Side-chain swaps in a nanobody against a bacterial PqqD family protein

The site on this target, a bacterial HPr-rel-A system PqqD family protein, posed a mixed chemical problem. It set a strand with backbone groups available for hydrogen bonding beside helices bearing both greasy and acidic side chains. A binder had to cover the nonpolar surface without stripping water from polar groups and leaving them unpaired.

The target sequence, possibly a single domain of the protein: MHIRKNIAISETGFIFNPLTGDSFSVNETGLFILRKLKEEENEETLLKAFQEEFELDRNSAEIDLNDFLSMLKSYQLTAYEEA

The starting nanobody (VHH), 126 residues long: QVQLQESGGGLVQPGGSLRLSCAASGFNFENSSMYWVRQAPEKGLEWVSTIMKGGIFIYYKDSVKGRFTVSRDNAKNTLYLQMNSLKPEDAAQYYCAKSKSSSSIFTPEDIGLAYRGQGTQVTVSS

Backbone model:
């Protein structure tokens, strides 16, 4: 899973998908996850970084991260291997 | 058993404010992500906002960003939605929601499968 290259992400947490015209806003925590998702090559590293940054236990971090990733997928902000 | 009770709805003029509350019981509120969703006439259920446990991760549908603020008080098992600068398009039945497991609540199908209360009505008219 990765963020599609055409997705606009502002420094203030505004996200725009030019393919769908959809937009939503995240707080600083959401920006952290999005930046890591663009940098990280595996989900385990992302989960660990999220846990450490916000001092969460694994189960809490996994639930919250999965919730956010599902939202990204629902807004078509992520891709598997799309041209 | 999961119980959610929304309150605080009412009639306001455009530009007005309302504060919604959701009293929660029957589950470990402090360890649950909580959601606000809404349903306008002739429209399906629509996700509005998410707040994670601890209140550290919050995100909003863009149309309400800067106008709505979600918060939670884990000591009181209560979820809040402060709605400012209300617009006619915000008029809807508002529900707080909890997923039945670790699944997310974003689509009308997800919302239909979630625990939610009976809702509270928000009406915006001049």
């Amino acid at each position: 899973m990765h963020i599609r290259k055409n997705i606009a992400i502002s420094e203030t947490g505004f996200i725009f998908n030019p393919l769908t015209g959809d937009s939503f806003s995240v707080n600083e925590t959401g920006l952290f996850i999005l930046r890591k998702l663009k940098e990280e090559e595996n989900e385990e590293t992302l989960l660990k970084a999220f846990q450490e940054e916000f001092e969460l236990d694994r189960n809490s971090a996994e639930i919250d991260l999965n919730d956010f990733l599902s939202m990204l997928k629902s807004y078509q902000l992520t891709a598997y291997e799309e041209a | 058993q999961v119980q959610l009770q929304e309150s605080g709805g009412g009639l306001v003029q455009p530009g007005g404010s309302l504060r919604l509350s959701c009293a929660a019981s029957g589950f470990n509120f402090e360890n649950s992500s909580m959601y606000w969703v809404r349903q306008a006439p002739e429209k399906g259920l629509e996700w509005v906002s998410t707040i994670m446990k601890g209140g550290i991760f919050i995100y909003y549908k863009d149309s309400v960003k800067g106008r709505f603020t979600v918060s939670r008080d884990n000591a009181k098992n209560t979820l809040y939605l402060q709605m400012n600068s209300l617009k006619p398009e915000d008029a809807a039945q508002y529900y707080c929601a909890k997923s039945k497991s670790s699944s997310s609540i974003f689509t009308p199908e997800d919302i239909g499968l979630a625990y939610r209360g009976q809702g509270t009505q928000v009406t915006v008219s001049s």

All structures and binding outcomes here were computed, not measured. Residues are numbered sequentially along each chain, rather than by an antibody scheme.

In the starting model, the nanobody relied on CDR2 and the adjoining framework. Its I58 and Y60 paired backbone to backbone with target N27 and S25, while its F57 lay against the helices. Each mutant was built on the best design so far, initially this one.

1. The first mutant combined Y59V in CDR2 with I105V in CDR3. Binder Y59 had rested on target V26, F68 and M71, while I105 only grazed target D67. As long as Y59V/I105V was included, the nanobody was predicted to outbind the starting design by a wide margin, and both swaps were carried forward. V59 now met target F24 and M71, and V105 met M71 and S74. Binder M52, K53 and G54 also gained contacts with target M71, D67 and D64, respectively. Removing the tyrosine may have let CDR2 settle more comfortably, although this mutant alone could not apportion the credit.

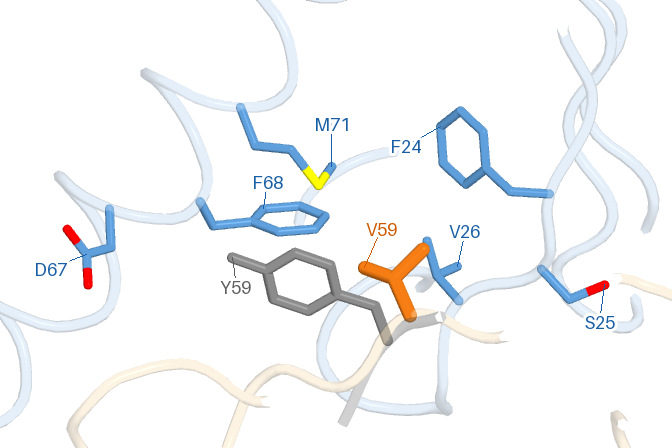
Y59V is shown among target F24, V26, F68 and M71, with the old side chain gray, the new one orange and target residues blue. Throughout, dashed lines are the polar contacts of just the one model drawn; only those that persist from model to model count as bonds in the text.

2. V105I restored the original isoleucine where valine had touched target M71 and S74. Given this swap, the mutant was expected to surpass the best design so far, and it took that place. I105 only brushed target Y75, but binder S104 gained a hydrogen bond to target S74 and binder F106 reached target D22, while CDR2 traded some contacts. The benefit may have come from how CDR3 sat as a whole. Since Y59V was now the sole difference from the start, it accounted for the overall gain.

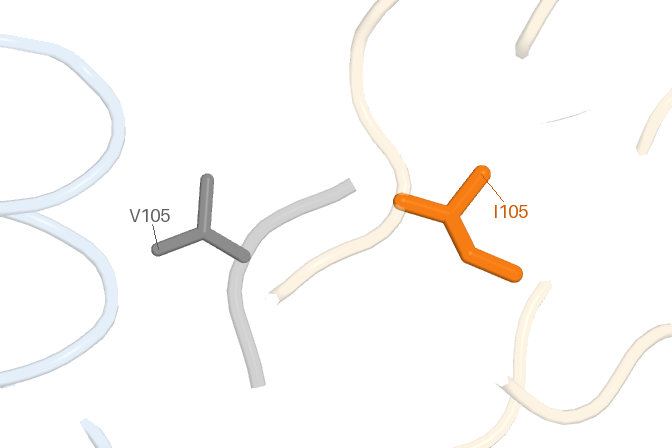
V105I is shown with the old binder laid onto the new pose and no target residue near enough to draw.

3. Next came F57V/V59K. Binder F57 had occupied a pocket formed by target T29, G30, I33, F50, D64 and F68, and V59 had touched target F24 and M71. What followed for predicted binding was severe impairment. The mutant could not be placed reliably on the target, so there were no new contacts to read. Valine probably left the pocket underfilled, and lysine would have brought a charge onto a greasy patch; either could have been responsible.

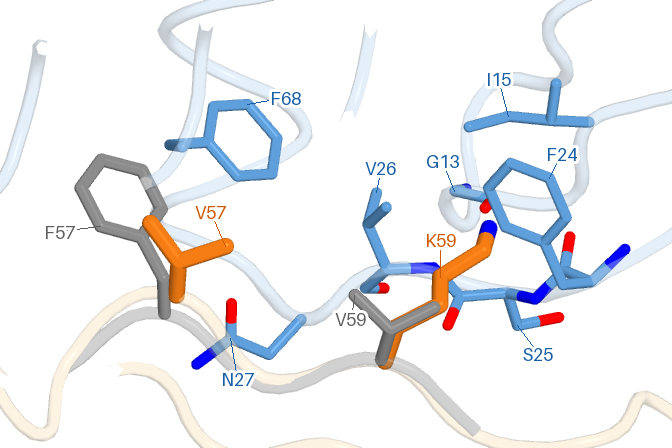
F57V/V59K is laid onto the earlier design's pose, near target F24, S25, V26, N27 and F68.

4. F57W enlarged the binder ring that had sat against target G30, I33, F50 and F68. In the prediction, it came out far behind the best design so far, with no dependable binding orientation. Tryptophan preserves aromatic character, so the likely difficulty was shape: a pocket that accommodated a phenyl ring may have had no room for an indole.

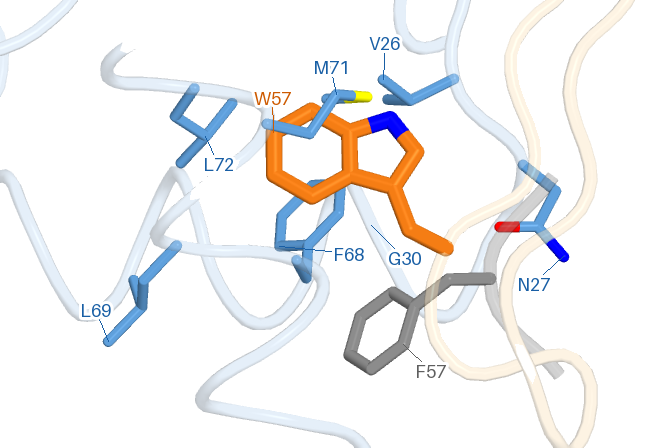
F57W is laid onto the earlier design's pose, near target V26, G30, F68, M71 and L72.

5. I56L moved the branch point of a CDR2 side chain that had touched target T29 and F50, its backbone hydrogen bonding to N27 and T29. With I56L, computed binding came out about equal to that of the best design so far, and the swap was not kept. Leucine retained those bonds, added one to target D64 and lay against F50, L56 and D64. Binder G54 and G55 also bonded to target D64, while binder F106 left target D22. The rearrangement apparently brought no net benefit.

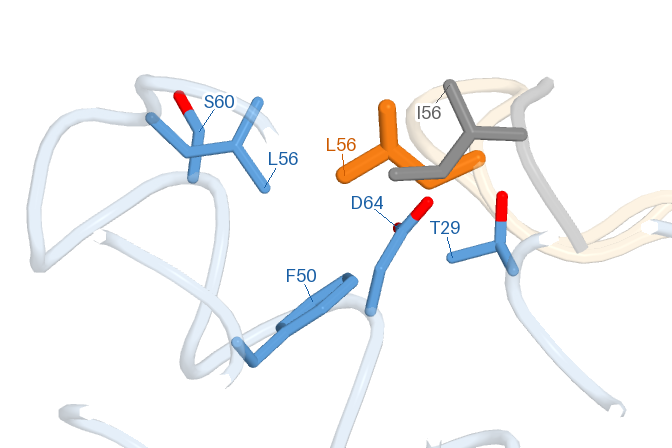
I56L is shown with target T29, F50, L56, S60 and D64.

6. F57Y/F106M added a hydroxyl to the binder's pocket ring and replaced the CDR3 phenylalanine that had leaned on target D22 and Y75. With this pair included, the nanobody was predicted to underperform the best design so far by a large margin. No trustworthy complex emerged. Burying a hydroxyl without a partner is costly and might explain this, but so might losing the aromatic contact with target Y75.

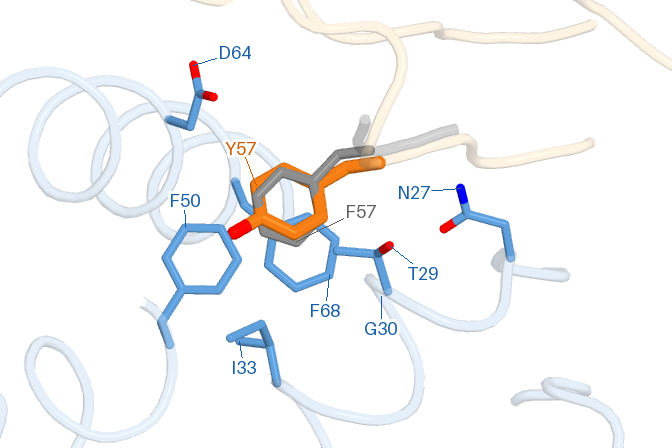
F57Y is shown with target T29, G30, I33, F50, D64 and F68.

7. K53S/F57Y paired the same pocket swap with a shortening of binder K53, which had lain along target D67 and made a backbone hydrogen bond to it. Given these swaps, the mutant was expected to fall far short of the best design so far. Its placement was again uncertain. Tyrosine at 57 was the common factor in this mutant and the preceding one, making it the natural suspect, though neither isolated it.

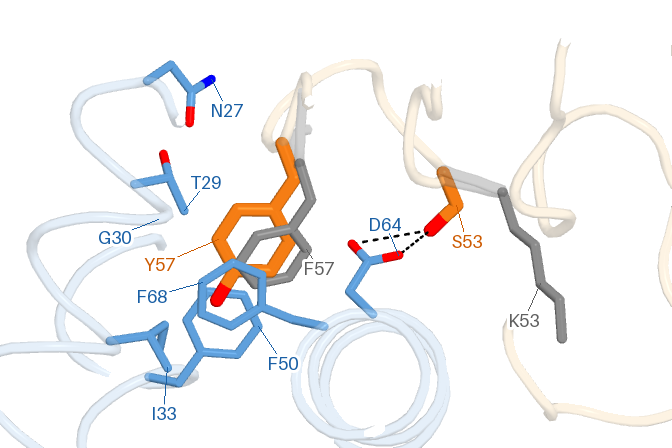
K53S/F57Y is shown with target N27, T29, I33, F50, D64 and F68.

8. The binder was changed by I58Y, at a residue that had both touched target N27 and paired with its backbone. The modelled consequence was a large loss of binding. Tyrosine preserved the N27 interactions, yet binder D62, farther along the chain, lost packing against target S23 and F24 and a hydrogen bond to the F24 backbone. Beta-branched isoleucine favors an extended backbone and may have helped hold this whole segment against the target strand.

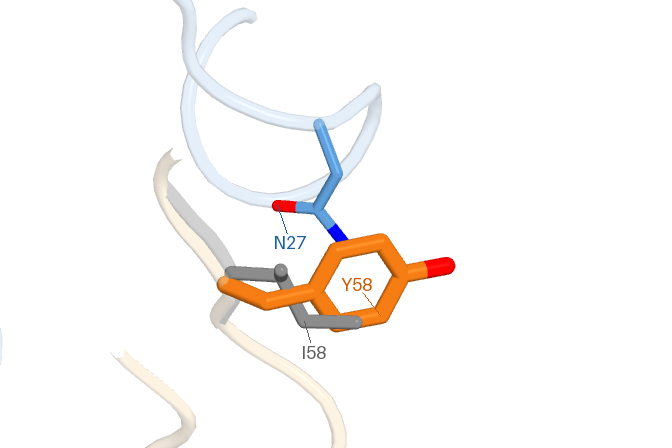
I58Y is shown beside target N27.

9. I56M put a flexible, unbranched side chain where the binder's isoleucine had met target T29 and F50. It was predicted to come out level with the best design so far and was not adopted. Methionine kept the backbone bonds to target N27 and T29 and exchanged F50 for F54, while CDR3 lost contacts with target S74 and D22. The similar showing of isoleucine, leucine and methionine suggested that the backbone mattered more here than the exact hydrophobic shape.

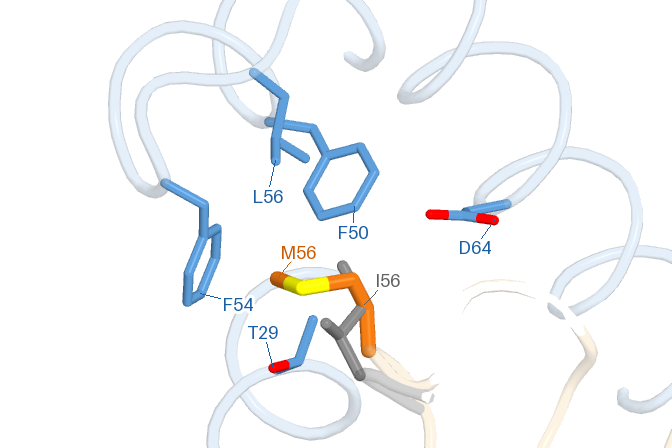
I56M is shown with target T29, F50, F54, L56 and D64.

10. V59F placed an aromatic ring where the binder's valine had touched target F24 and M71. With this swap, predicted binding was about the same as for the best design so far, so valine stayed. Phenylalanine spread across target F24, V26, F68, M71, L72 and Y75, while binder K53 lost its backbone bond to target D67. Broader contact thus bought nothing overall. Because a ring was tolerated, the original tyrosine's drawback was more plausibly its hydroxyl than its bulk.

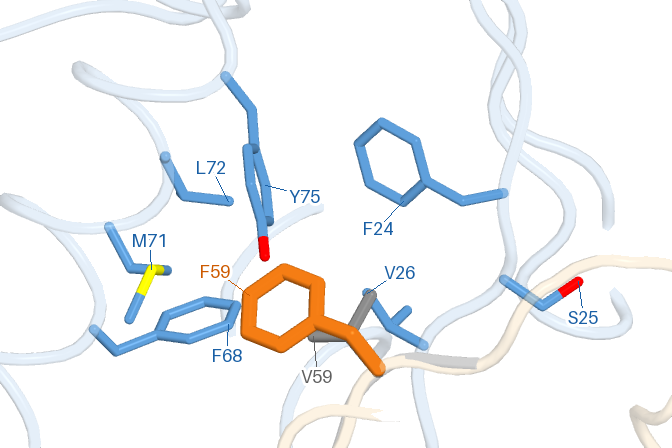
V59F is shown with target F24, V26, F68, M71, L72 and Y75.

11. I58N/S104V altered the binder residue paired with target N27 and the CDR3 serine that had hydrogen bonded to target S74. Carrying both swaps, the nanobody was predicted to underperform the best design so far. N58 maintained the N27 interactions, V104 touched target M71 instead of bonding to S74, and binder F106 lost target D22. Asparagine's lower strand preference or the missing serine hydroxyl could have outweighed some added CDR2 contacts, but their effects could not be separated.

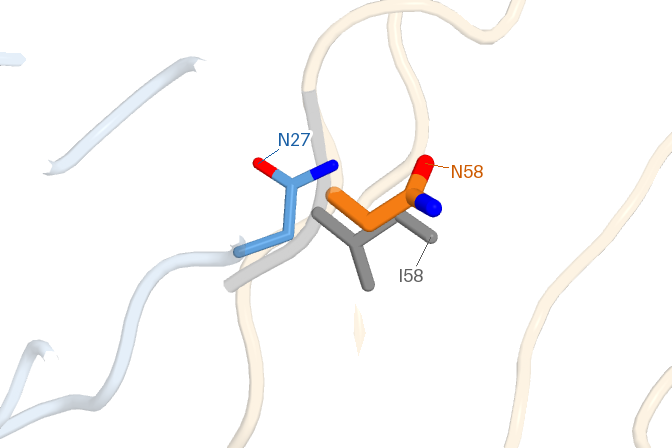
I58N is shown beside target N27.

12. S33A removed a CDR1 hydroxyl that had hydrogen bonded to target D67. Given S33A, the mutant was expected to roughly equal the best design so far, and it was not carried forward. Alanine made no lasting target contact, and the bond from binder S104 to target S74 also disappeared. Both bonds seemed dispensable, perhaps because water could satisfy these groups about as well.

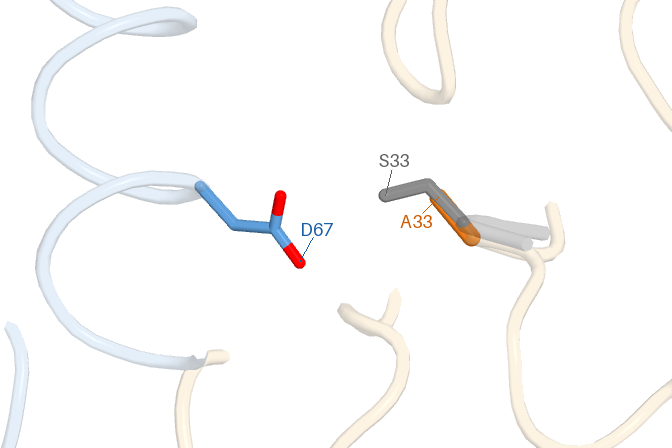
S33A is shown beside target D67.

13. M52H replaced a CDR2 methionine that had stretched across target D67, F68 and M71. What followed was a steep drop in predicted binding, and the complex could not be modelled with confidence. A pliable, nonpolar methionine can mold itself to such a surface, whereas the rigid, more polar imidazole probably fitted poorly and cost more to bury.

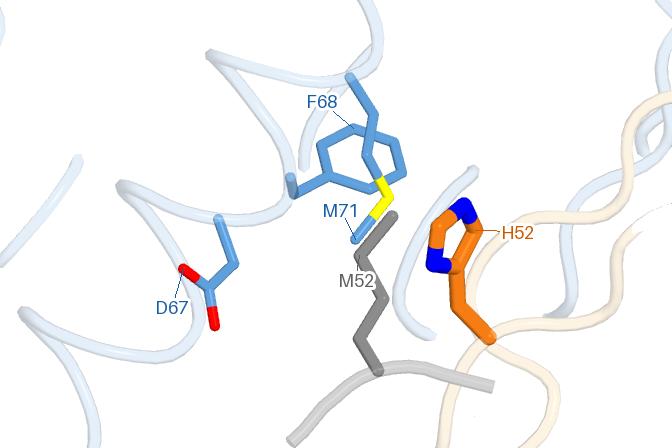
M52H is shown with target D67, F68 and M71.

14. I105L changed the CDR3 residue that had only skimmed target Y75. The prediction put it level with the best design so far, and isoleucine was retained. Leucine found no persistent partner, and the binder lost hydrogen bonds from K53 and S104, along with the contact between its F106 and target D22. Direct contacts did not explain why either isomer served while the smaller valine had fared worse.

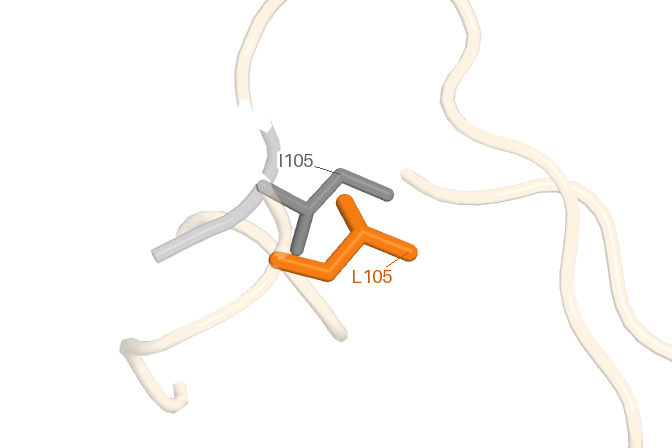
I105L is shown with no target residue near enough to draw.

15. V59Y/A114L restored tyrosine at the binder position facing target F24 and M71 and enlarged a CDR3 alanine that had no stable target contact. With this pair, computed binding came out weaker than for the best design so far. Y59 returned to target V26, F68 and M71 but gave up F24, and binder K53 lost its hold on target D67. L114 made no lasting contact either. The result fitted the earlier evidence against tyrosine, although an indirect effect of A114L remained possible.

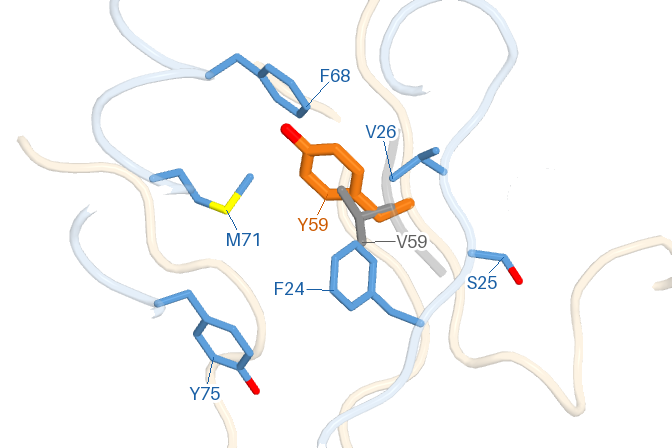
V59Y is shown with target F24, V26, F68, M71 and Y75.

16. K53Y/I58H introduced rings at binder positions that had engaged target D67 and N27, respectively. As long as both were present, the nanobody was predicted to bind far less well than the best design so far. Y53 lay against target I63 and D67, and H58 kept the N27 interactions, but binder D62 lost its hydrogen bonds to the backbone of target F24 and S25. The resemblance to I58Y pointed toward position 58, without clearing K53Y.

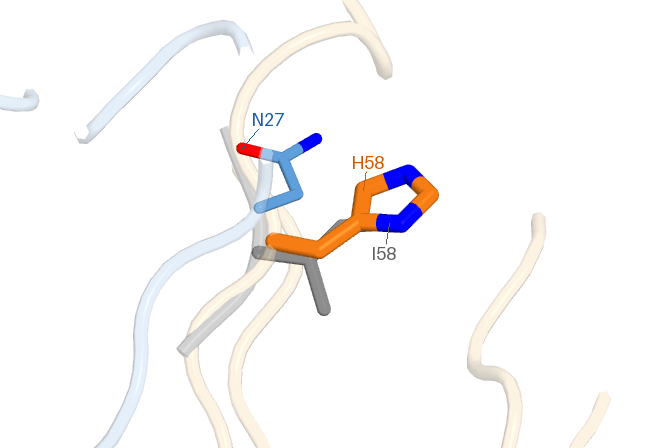
I58H is shown beside target N27.

The best design overall came from mutant 2 and differed from the start only by Y59V. It was predicted to bind far better than the starting nanobody, with moderate confidence in the modelled interface.

Its sequence: QVQLQESGGGLVQPGGSLRLSCAASGFNFENSSMYWVRQAPEKGLEWVSTIMKGGIFIVYKDSVKGRFTVSRDNAKNTLYLQMNSLKPEDAAQYYCAKSKSSSSIFTPEDIGLAYRGQGTQVTVSS

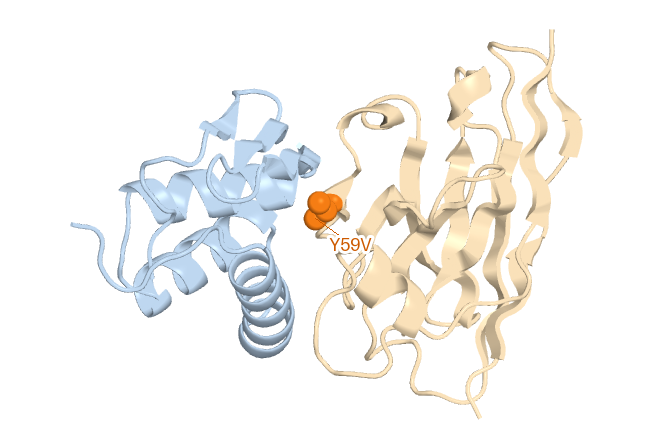
The whole final complex is shown with the target pale blue, the binder pale orange and the side chain changed by Y59V as orange spheres.

The predictions favored a binder that combined backbone pairing along the target strand with closely fitted nonpolar side chains against the helices. Binder I58 and Y60 supplied the pairing with target N27 and S25, supported by hydrogen bonds from framework D62 and K65. Isoleucine was preferred at 58, where every mutant carrying a replacement fared worse despite keeping the local backbone bonds. Against the helices, the models favored phenylalanine at binder position 57, in the pocket around target I33, F50 and F68; methionine at 52, over target F68 and M71; and valine or phenylalanine at 59, against target F24 and M71.

There was more latitude elsewhere in the binder, with isoleucine, leucine or methionine accepted at 56, isoleucine or leucine at 105, and serine or alanine at 33. The predictions argued most directly against tryptophan at 57, histidine at 52, tyrosine at 58 or 59, and valine at 105. Valine or tyrosine at 57 and lysine at 59 also looked unfavorable, though only on the evidence of paired swaps. Overall, they favored a good fit without polar groups on the greasy patches, and extra contacts alone did not improve predicted binding.